The target is riboflavin kinase from Kitasatospora.

Target sequence: MAPDPGSDVPPPAIYSGWLTRPATGAVHRATISIGTNPTFEDGPQVHTEVYCHDTSDDLYGEHVALWFVARIRDTVRFASVDELLLAVEADVRRSEALLDSARGRRVLAAAAR

Starting binder, a nanobody numbered sequentially along its chain: QVQLVESGGGSVQAGGSLRLSCAASGTLSGFVFLGWFRQAPGKEREGVAALVSFLGSAYYADSVKGRFTVSLDNAKNTVYLQMNSLKPEDTALYYCAAKEGRSPRGRPRFTPYYWGQGTQVTVSA

This is the structural model for those sequences.
């Protein structure tokens, strides 16, 4: 089920999932970060960031839905840019594999209804 | 192909500010990394600041946190590095760098870095 503002958001982590765009009917492969703001003011706030594997379209301000397939890993801090980029590349590869799995295809079928 | 061109480098006294720009020519259709490296003479190149597409915040090296800010103007395909409270230790050749992470066949591979030519920043005591 697609998350709504203030509804069940999965715990902080990196996830594989689908992004759907109701305005066009488009569906995109995604890697999703659910995290907390690292600032010290007001304590942690949950933030959702999405990387679409197959489009460079600017989705700012567009209504989209996220369909979570599987958790990939915890969010962590990195000691260097090189460590960070290696992790990001691995996340995207794992996300692709999960999206192609039976669970990924089942979630896609539910999203496309 | 993407070409990156830096500008905004120069000489400044300690405590001063500079703003670097990196304009991308061609289409930067999807980045996973967009940011700045620097290399001082006789030292290894180090990552300074970066935007990574799904982290929600910028990465900064410890030596520049609180002084440098990276930002992106998508409409102009330009990334900026605002450098405040500059120190002589910030003297270096600053490079813009980018990686794309598209996978039209469902096999995601990030490109090698695209690099700019570099712009010199010199901070005098």
């Amino acid at each position: 089920m697609a998350p709504d503002p203030g509804s069940d958001v999965p715990p902080p982590a990196i996830y594989s999932g689908w992004l759907t765009r109701p305005a066009t009917g488009a569906v995109h492969r995604a890697t999703i970060s659910i995290g907390t703001n690292p600032t010290f003011e007001d304590g942690p706030q949950v933030h959702t960031e999405v990387y679409c594997h197959d489009t460079s379209d600017d989705l700012y301000g567009e209504h989209v839905a996220l369909w979570f397939v599987a958790r990939i890993r915890d969010t962590v801090r990195f000691a260097s840019v090189d460590e960070l980029l290696l992790a990001v590349e691995a996340d995207v590869r794992r996300s692709e594999a999960l999206l192609d799995s039976a669970r990924g295809r089942r979630v896609l079928a539910a999203a496309a209804r | 192909q993407v070409q990156l061109v830096e500008s905004g480098g120069g000489s400044v006294q300690a405590g001063g500010s500079l703003r670097l720009s990196c304009a991308a020519s061609g289409t930067l259709s999807g980045f996973v990394f967009l940011g700045w490296f620097r290399q001082a003479p006789g030292k290894e190149r180090e990552g300074v600041a970066a935007l990574v597409s799904f982290l929600g915040s910028a990465y900064y090296a410890d030596s520049v946190k609180g002084r440098f800010t990276v930002s992106l103007d998508n409409a102009k395909n330009t990334v900026y590095l605002q450098m405040n409270s500059l120190k002589p230790e910030d003297t270096a050749l600053y490079y813009c760098a980018a990686k794309e992470g598209r996978s039209p066949r469902g096999r995601p591979r990030f490109t090698p870095y695209y690099w700019g030519q570099g712009t010199q920043v010199t901070v005098s005591a």

All structures here are computed, not measured, as is every verdict on whether a replacement strengthens, weakens or maintains binding.

For binding to the target, R102H is predicted to be inconsequential. In the binder's CDR3, the arginine only grazes target Y51 and H53, and the histidine only grazes Y51. With so little contact, the positive charge seems dispensable. The starting design remains the baseline, the best design so far, on which each mutant is built.

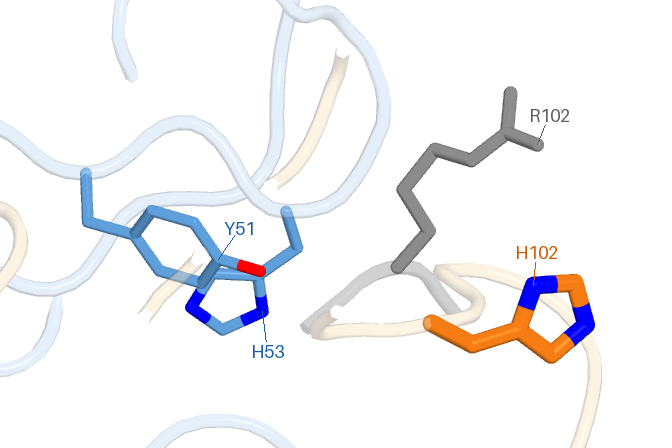
R102H beside target Y51 and H53, with the old side chain in gray, the new one in orange and target residues in blue. The close-ups each come from a single predicted structure, whose polar contacts are dashed; the text counts only contacts that most of the models share.

Swapped into the baseline, F31H does not alter predicted binding. Neither ring at this CDR1 position holds a steady contact with the target. Contacts appear elsewhere, including hydrogen bonds from binder Y59 to the backbone of target V81 and from binder Y113 to target D82, but they bring no net benefit. F31 stays.

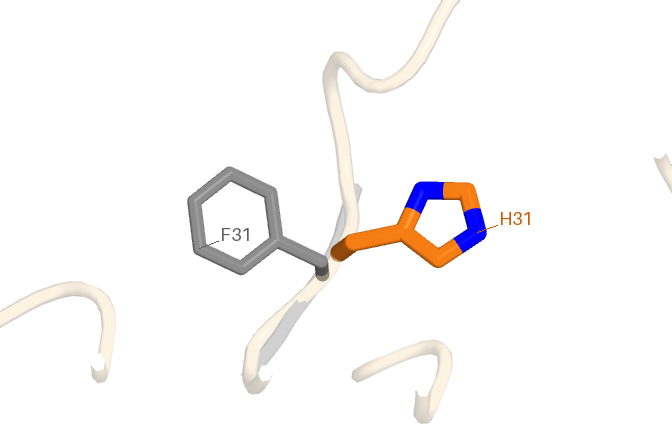
F31H, with no target residue close enough to be drawn.

The binder bearing F54G is predicted to perform like the baseline. The CDR2 phenylalanine lies against target I14, T31, E49, Y51 and V88, with a backbone hydrogen bond to target S33. Glycine gives these up, but it forms a backbone-to-backbone hydrogen bond with target V50, and binder V52 reaches target V88. These gains may offset the missing ring. The replacement is not kept.

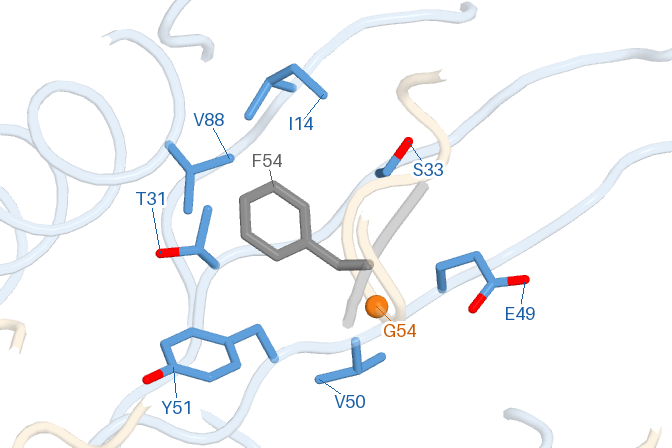
F54G with target I14, T31, S33, E49, V50, Y51 and V88.

When G101F is modeled, the complex is stabilized. The CDR3 glycine offers only a backbone hydrogen bond to target Y51, whereas phenylalanine rests against target Y51, H53, V92 and E96. Binder V32 and S53 also gain contact with Y51, while binder L55, P108 and F110 lose some packing. The benefit probably comes from covering nonpolar surface that glycine cannot reach. This mutant becomes the baseline.

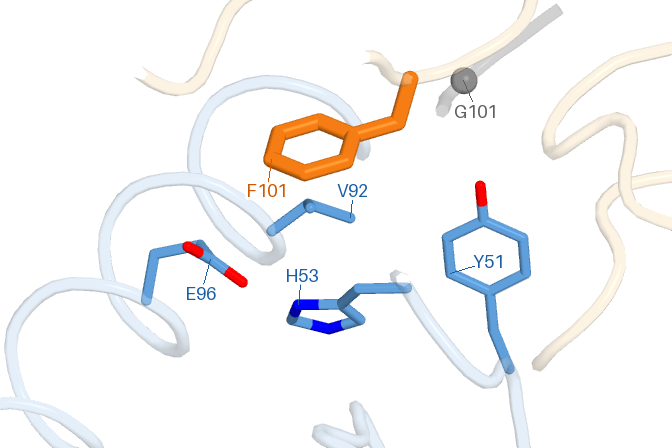
G101F with target Y51, H53, V92 and E96.

G30D+F101Y is harmful to predicted binding. In CDR1, the glycine lightly touches target Y51, T55 and S56, and the aspartate makes a hydrogen bond to S56. At binder position 101, tyrosine keeps target Y51, H53 and V92 but loses E96. The added hydroxyl may fit poorly, or the loop may miss glycine's flexibility; the pair cannot tell us which. Both are dropped.

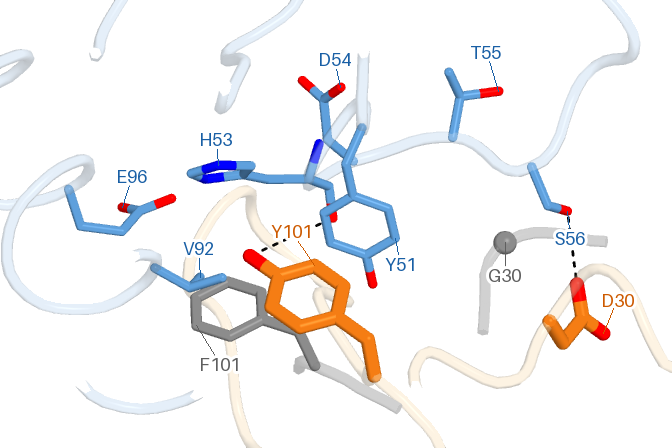
G30D+F101Y with target Y51, H53, D54, T55, S56, V92 and E96.

Introduced into the baseline, S53G+Y113Q impairs predicted binding. Binder S53, in CDR2, sits against target Y51, while glycine merely brushes target E49. Binder Y113, in CDR3, leans on target L85, while glutamine finds no lasting partner. Binder F54 and F101 also lose contacts, and binder R105 gains a salt bridge to target E96 but comes near the like charge of target R29. Lost packing is a plausible cause, though neither replacement can be singled out. The baseline stands.

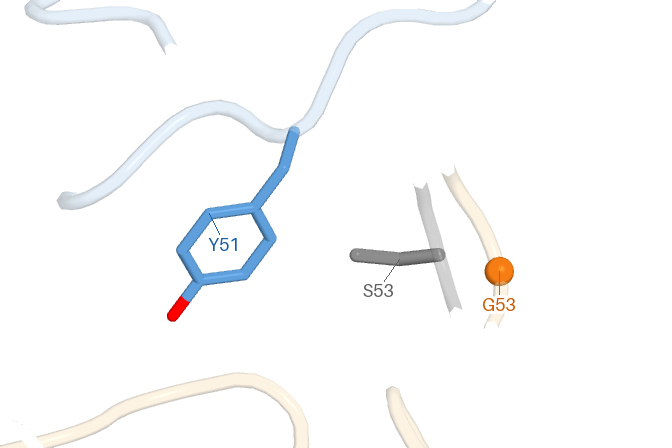
S53G with target Y51.

The binder bearing F54L+Y113K is expected to underperform the baseline. By now binder F54 spans target I14, T31, V50, Y51, V88, D91 and V92, whereas leucine reaches only T31, S33 and V88. Lysine at binder position 113 loses target L85, as glutamine does. Since even glycine is tolerated at 54 in the starting design, the smaller side chain need not be the cause; a charge beside a hydrophobic leucine is also suspect. Neither is kept.

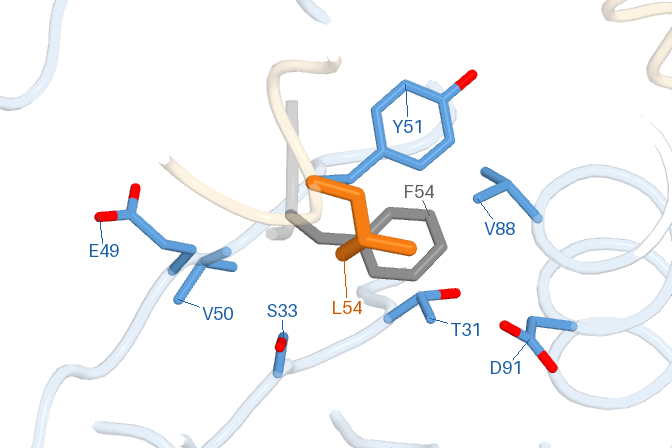
F54L with target T31, S33, E49, V50, Y51, V88 and D91.

When L55R+F101N is modeled, the complex is greatly destabilized. Binder L55, in CDR2, normally skims target I14, S33, E49, L84 and V88, and binder F101 covers target Y51, H53, V92 and E96. The mutant cannot be placed reliably on the target, so there are no new contacts to interpret. Both replacements put polar groups in place of hydrophobic ones, which may be costly to bury. The pair is discarded.

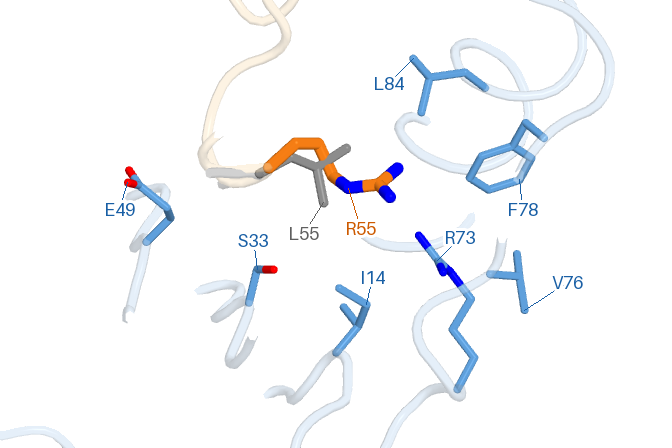
L55R with target I14, S33, E49, R73, V76, F78 and L84.

For binding to the target, F33Y is predicted to be harmful. Both rings at this CDR1 position meet V81 and L85 on a target helix. Elsewhere, binder F101 gains target E89, but binder V52, S53 and F54 lose target V88, Y51 and D91, respectively. The hydroxyl may be awkward to accommodate beside these aliphatic side chains, shifting the neighboring CDR2. F33 is retained.

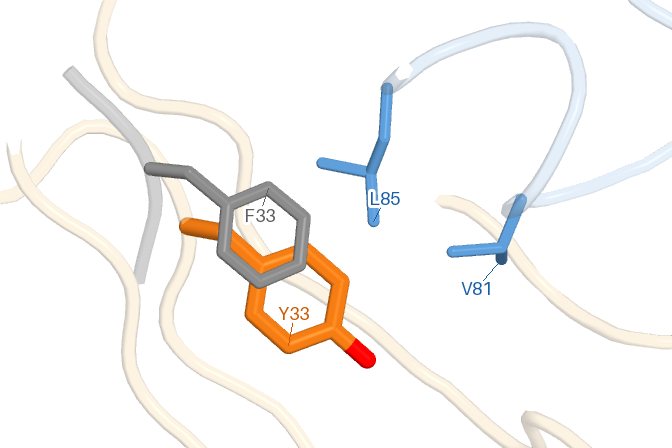
F33Y with target V81 and L85.

Swapped into the baseline, F101V leaves computed binding about the same. Valine gives up the ring's contacts with target H53 and E96, but it keeps Y51 and V92 and makes a backbone hydrogen bond to Y51. Binder S103 picks up target H53. This suggests that position 101 needs nonpolar contact with Y51 and V92 more than it needs an aromatic ring. The baseline keeps F101.

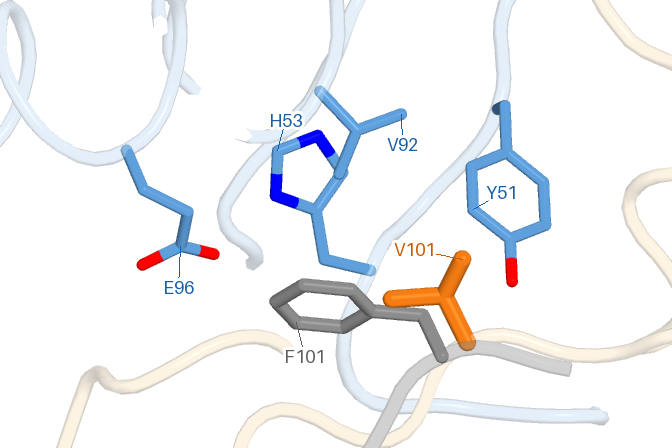
F101V with target Y51, H53, V92 and E96.

The binder bearing F54Y+Y59F is predicted to outperform the baseline by a wide margin. Tyrosine at binder position 54 preserves the packing against target I14, T31, V50, Y51, V88 and D91, loses V92, and adds a hydrogen bond to D91. A carboxylate at the edge of a ring's binding site is a natural partner for a hydroxyl. At position 59, also in CDR2, either ring contacts target F78, S80, V81 and L84. Both replacements enter the baseline.

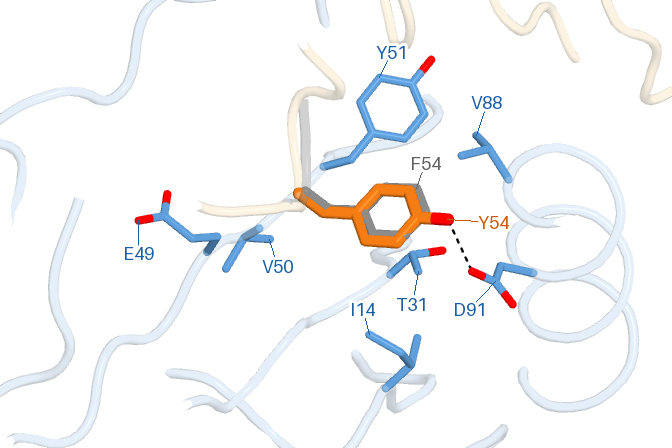
F54Y with target I14, T31, E49, V50, Y51, V88 and D91.

When the reversal F59Y is modeled, the stability of the complex is essentially unaffected. The restored tyrosine keeps only target L84, losing F78, S80 and V81, apparently at little cost. This mutant separates the previous pair: with Y59 back, the advantage persists, so the credit goes to F54Y and plausibly its bond to target D91. F59 stays in the baseline.

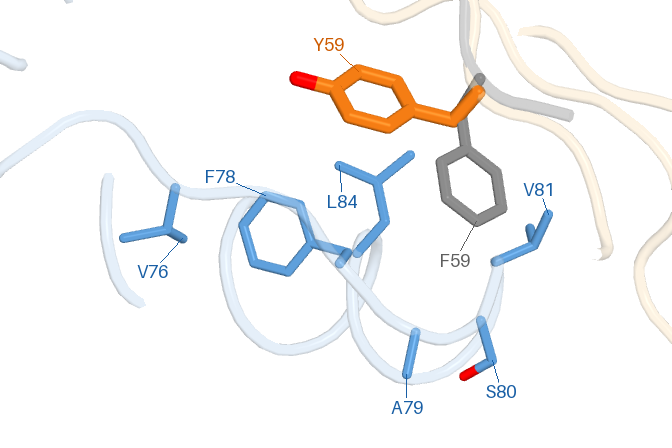
F59Y with target V76, F78, A79, S80, V81 and L84.

For predicted binding, F33I+Y54H is detrimental. Isoleucine at binder position 33 keeps target L85 but trades V81 for V88. Histidine at 54 still hydrogen-bonds to target D91, yet loses target V50 and Y51. Among other shifts, binder G30 loses its backbone bond to target Y51, and binder K99 leaves target L85. Either replacement could be responsible, but a bond to D91 evidently does not guarantee a good outcome. Neither is carried forward.

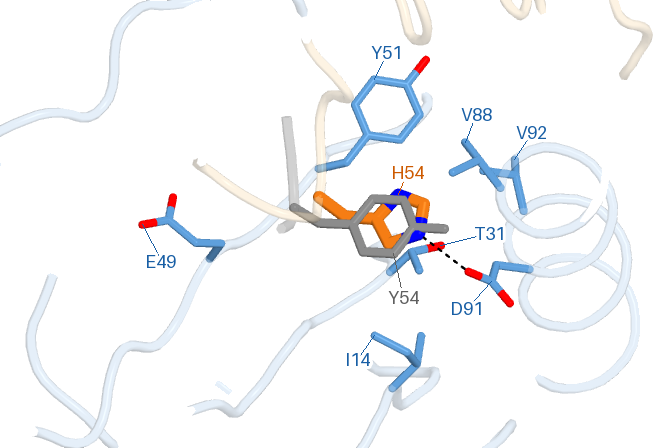
Y54H with target I14, T31, E49, Y51, V88, D91 and V92.

Placed in the baseline, F33L makes no real difference to predicted binding. The binder's phenylalanine contacts target V81 and L85, while leucine just reaches L85. Set beside the loss with tyrosine, this suggests that staying nonpolar matters more here than the extent of packing. F33 remains.

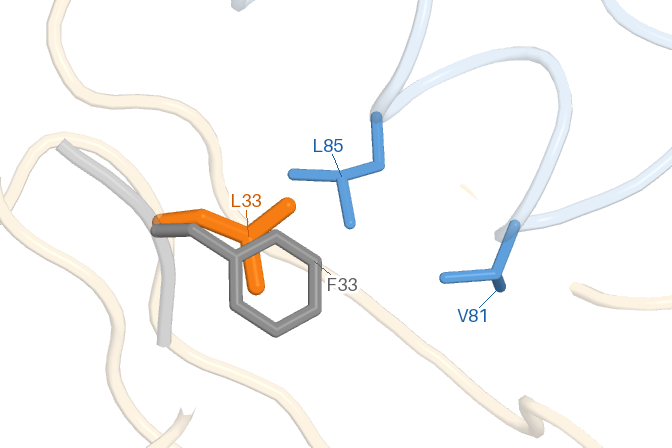
F33L with target V81 and L85.

The binder bearing P108N+F110M is computed to perform like the baseline. In CDR3, proline scarcely meets target E96, whereas asparagine lies against it, hydrogen-bonds to it and adds a backbone bond to target R93. Methionine keeps the phenylalanine's contact with target E89 but loses V92. The changes may cancel, or the new bonds may simply replace bonds to water. The pair is not adopted.

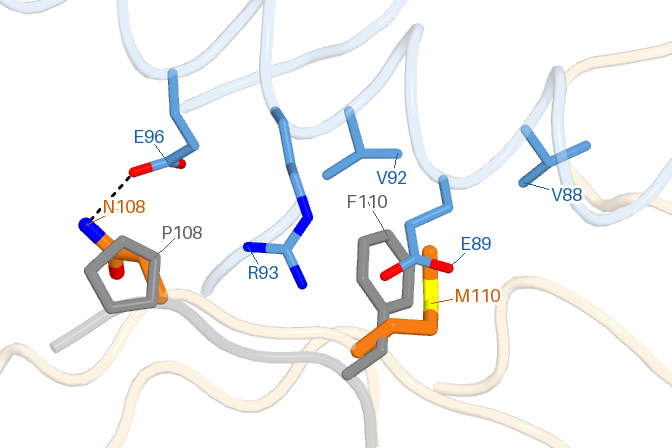
P108N+F110M with target V88, E89, V92, R93 and E96.

When Y113L is modeled, the complex is stabilized. The binder's tyrosine rests on target L85, and leucine makes only slight contact with it, so the contacts do not explain the gain. Unlike the glutamine and lysine in the weaker double mutants, leucine keeps the position hydrophobic, which may suit the neighborhood. This mutant becomes the baseline.

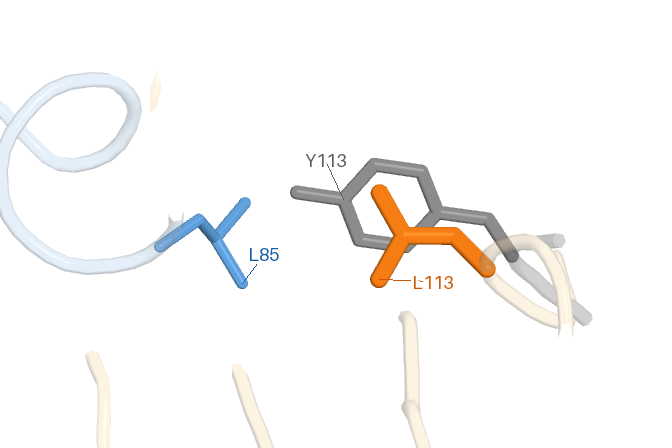
Y113L with target L85.

For binding to the target, F33H is predicted to be harmful. Histidine keeps target L85 and gains a hydrogen bond to target E89, but loses V81. Framework residue F37 of the binder also slips from V81 to L85, and binder V32 and K99 lose target V88 and L85, respectively. New hydrogen bonds from binder S29 and Y54 to the target backbone do not make up the difference. As with tyrosine, a polar ring seems ill suited to this hydrophobic patch, and F33 stays.

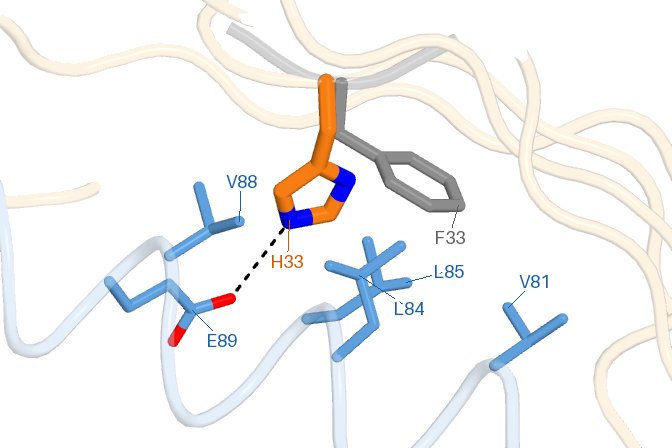
F33H with target V81, L84, L85, V88 and E89.

The best design overall carries F54Y+Y59F+G101F+Y113L and is predicted to bind far better than the starting nanobody, with a confidently modeled interface.

Final sequence: QVQLVESGGGSVQAGGSLRLSCAASGTLSGFVFLGWFRQAPGKEREGVAALVSYLGSAFYADSVKGRFTVSLDNAKNTVYLQMNSLKPEDTALYYCAAKEFRSPRGRPRFTPLYWGQGTQVTVSA

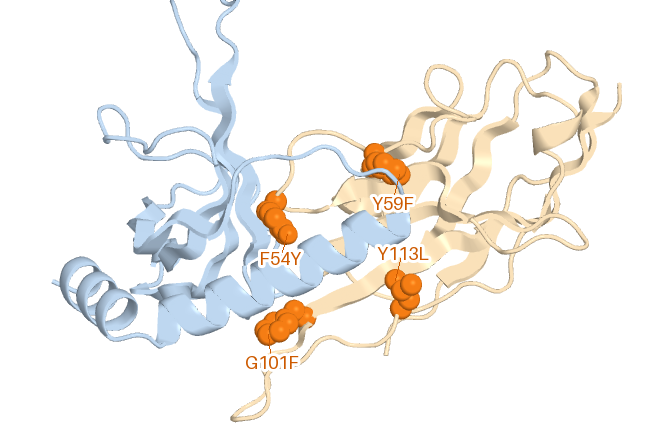
The whole final complex, with the target in pale blue, the binder in pale orange and the side chains that differ from the start as orange spheres.

The predictions favor a binder that covers the target's helical face at V81, L84, L85, V88 and V92, together with the strand residue Y51. The clearest gains come at two binder positions. At 54, tyrosine is preferred, lying across target I14, T31, V50, Y51 and V88 while hydrogen-bonding to D91. At 101, a nonpolar side chain, phenylalanine or valine, should meet target Y51 and V92.

Near target V81 and L85, the models favor phenylalanine or leucine at binder position 33 and leucine at 113. Binder position 59 accepts phenylalanine or tyrosine beside target L84. In the final model, binder V32, F37, V52, S53 and F110 add supporting contacts, and binder K99 forms a salt bridge with target E89. Binder positions 31 and 102 tolerate histidine but gain nothing from it.

The predictions argue against polar rings at binder position 33. They also caution against polar or charged replacements at 55, 101 and 113, although that evidence comes only from double mutants. Extra hydrogen bonds are not favored for their own sake: the one that accompanies a large predicted gain, from binder Y54 to target D91, leaves the surrounding packing nearly intact.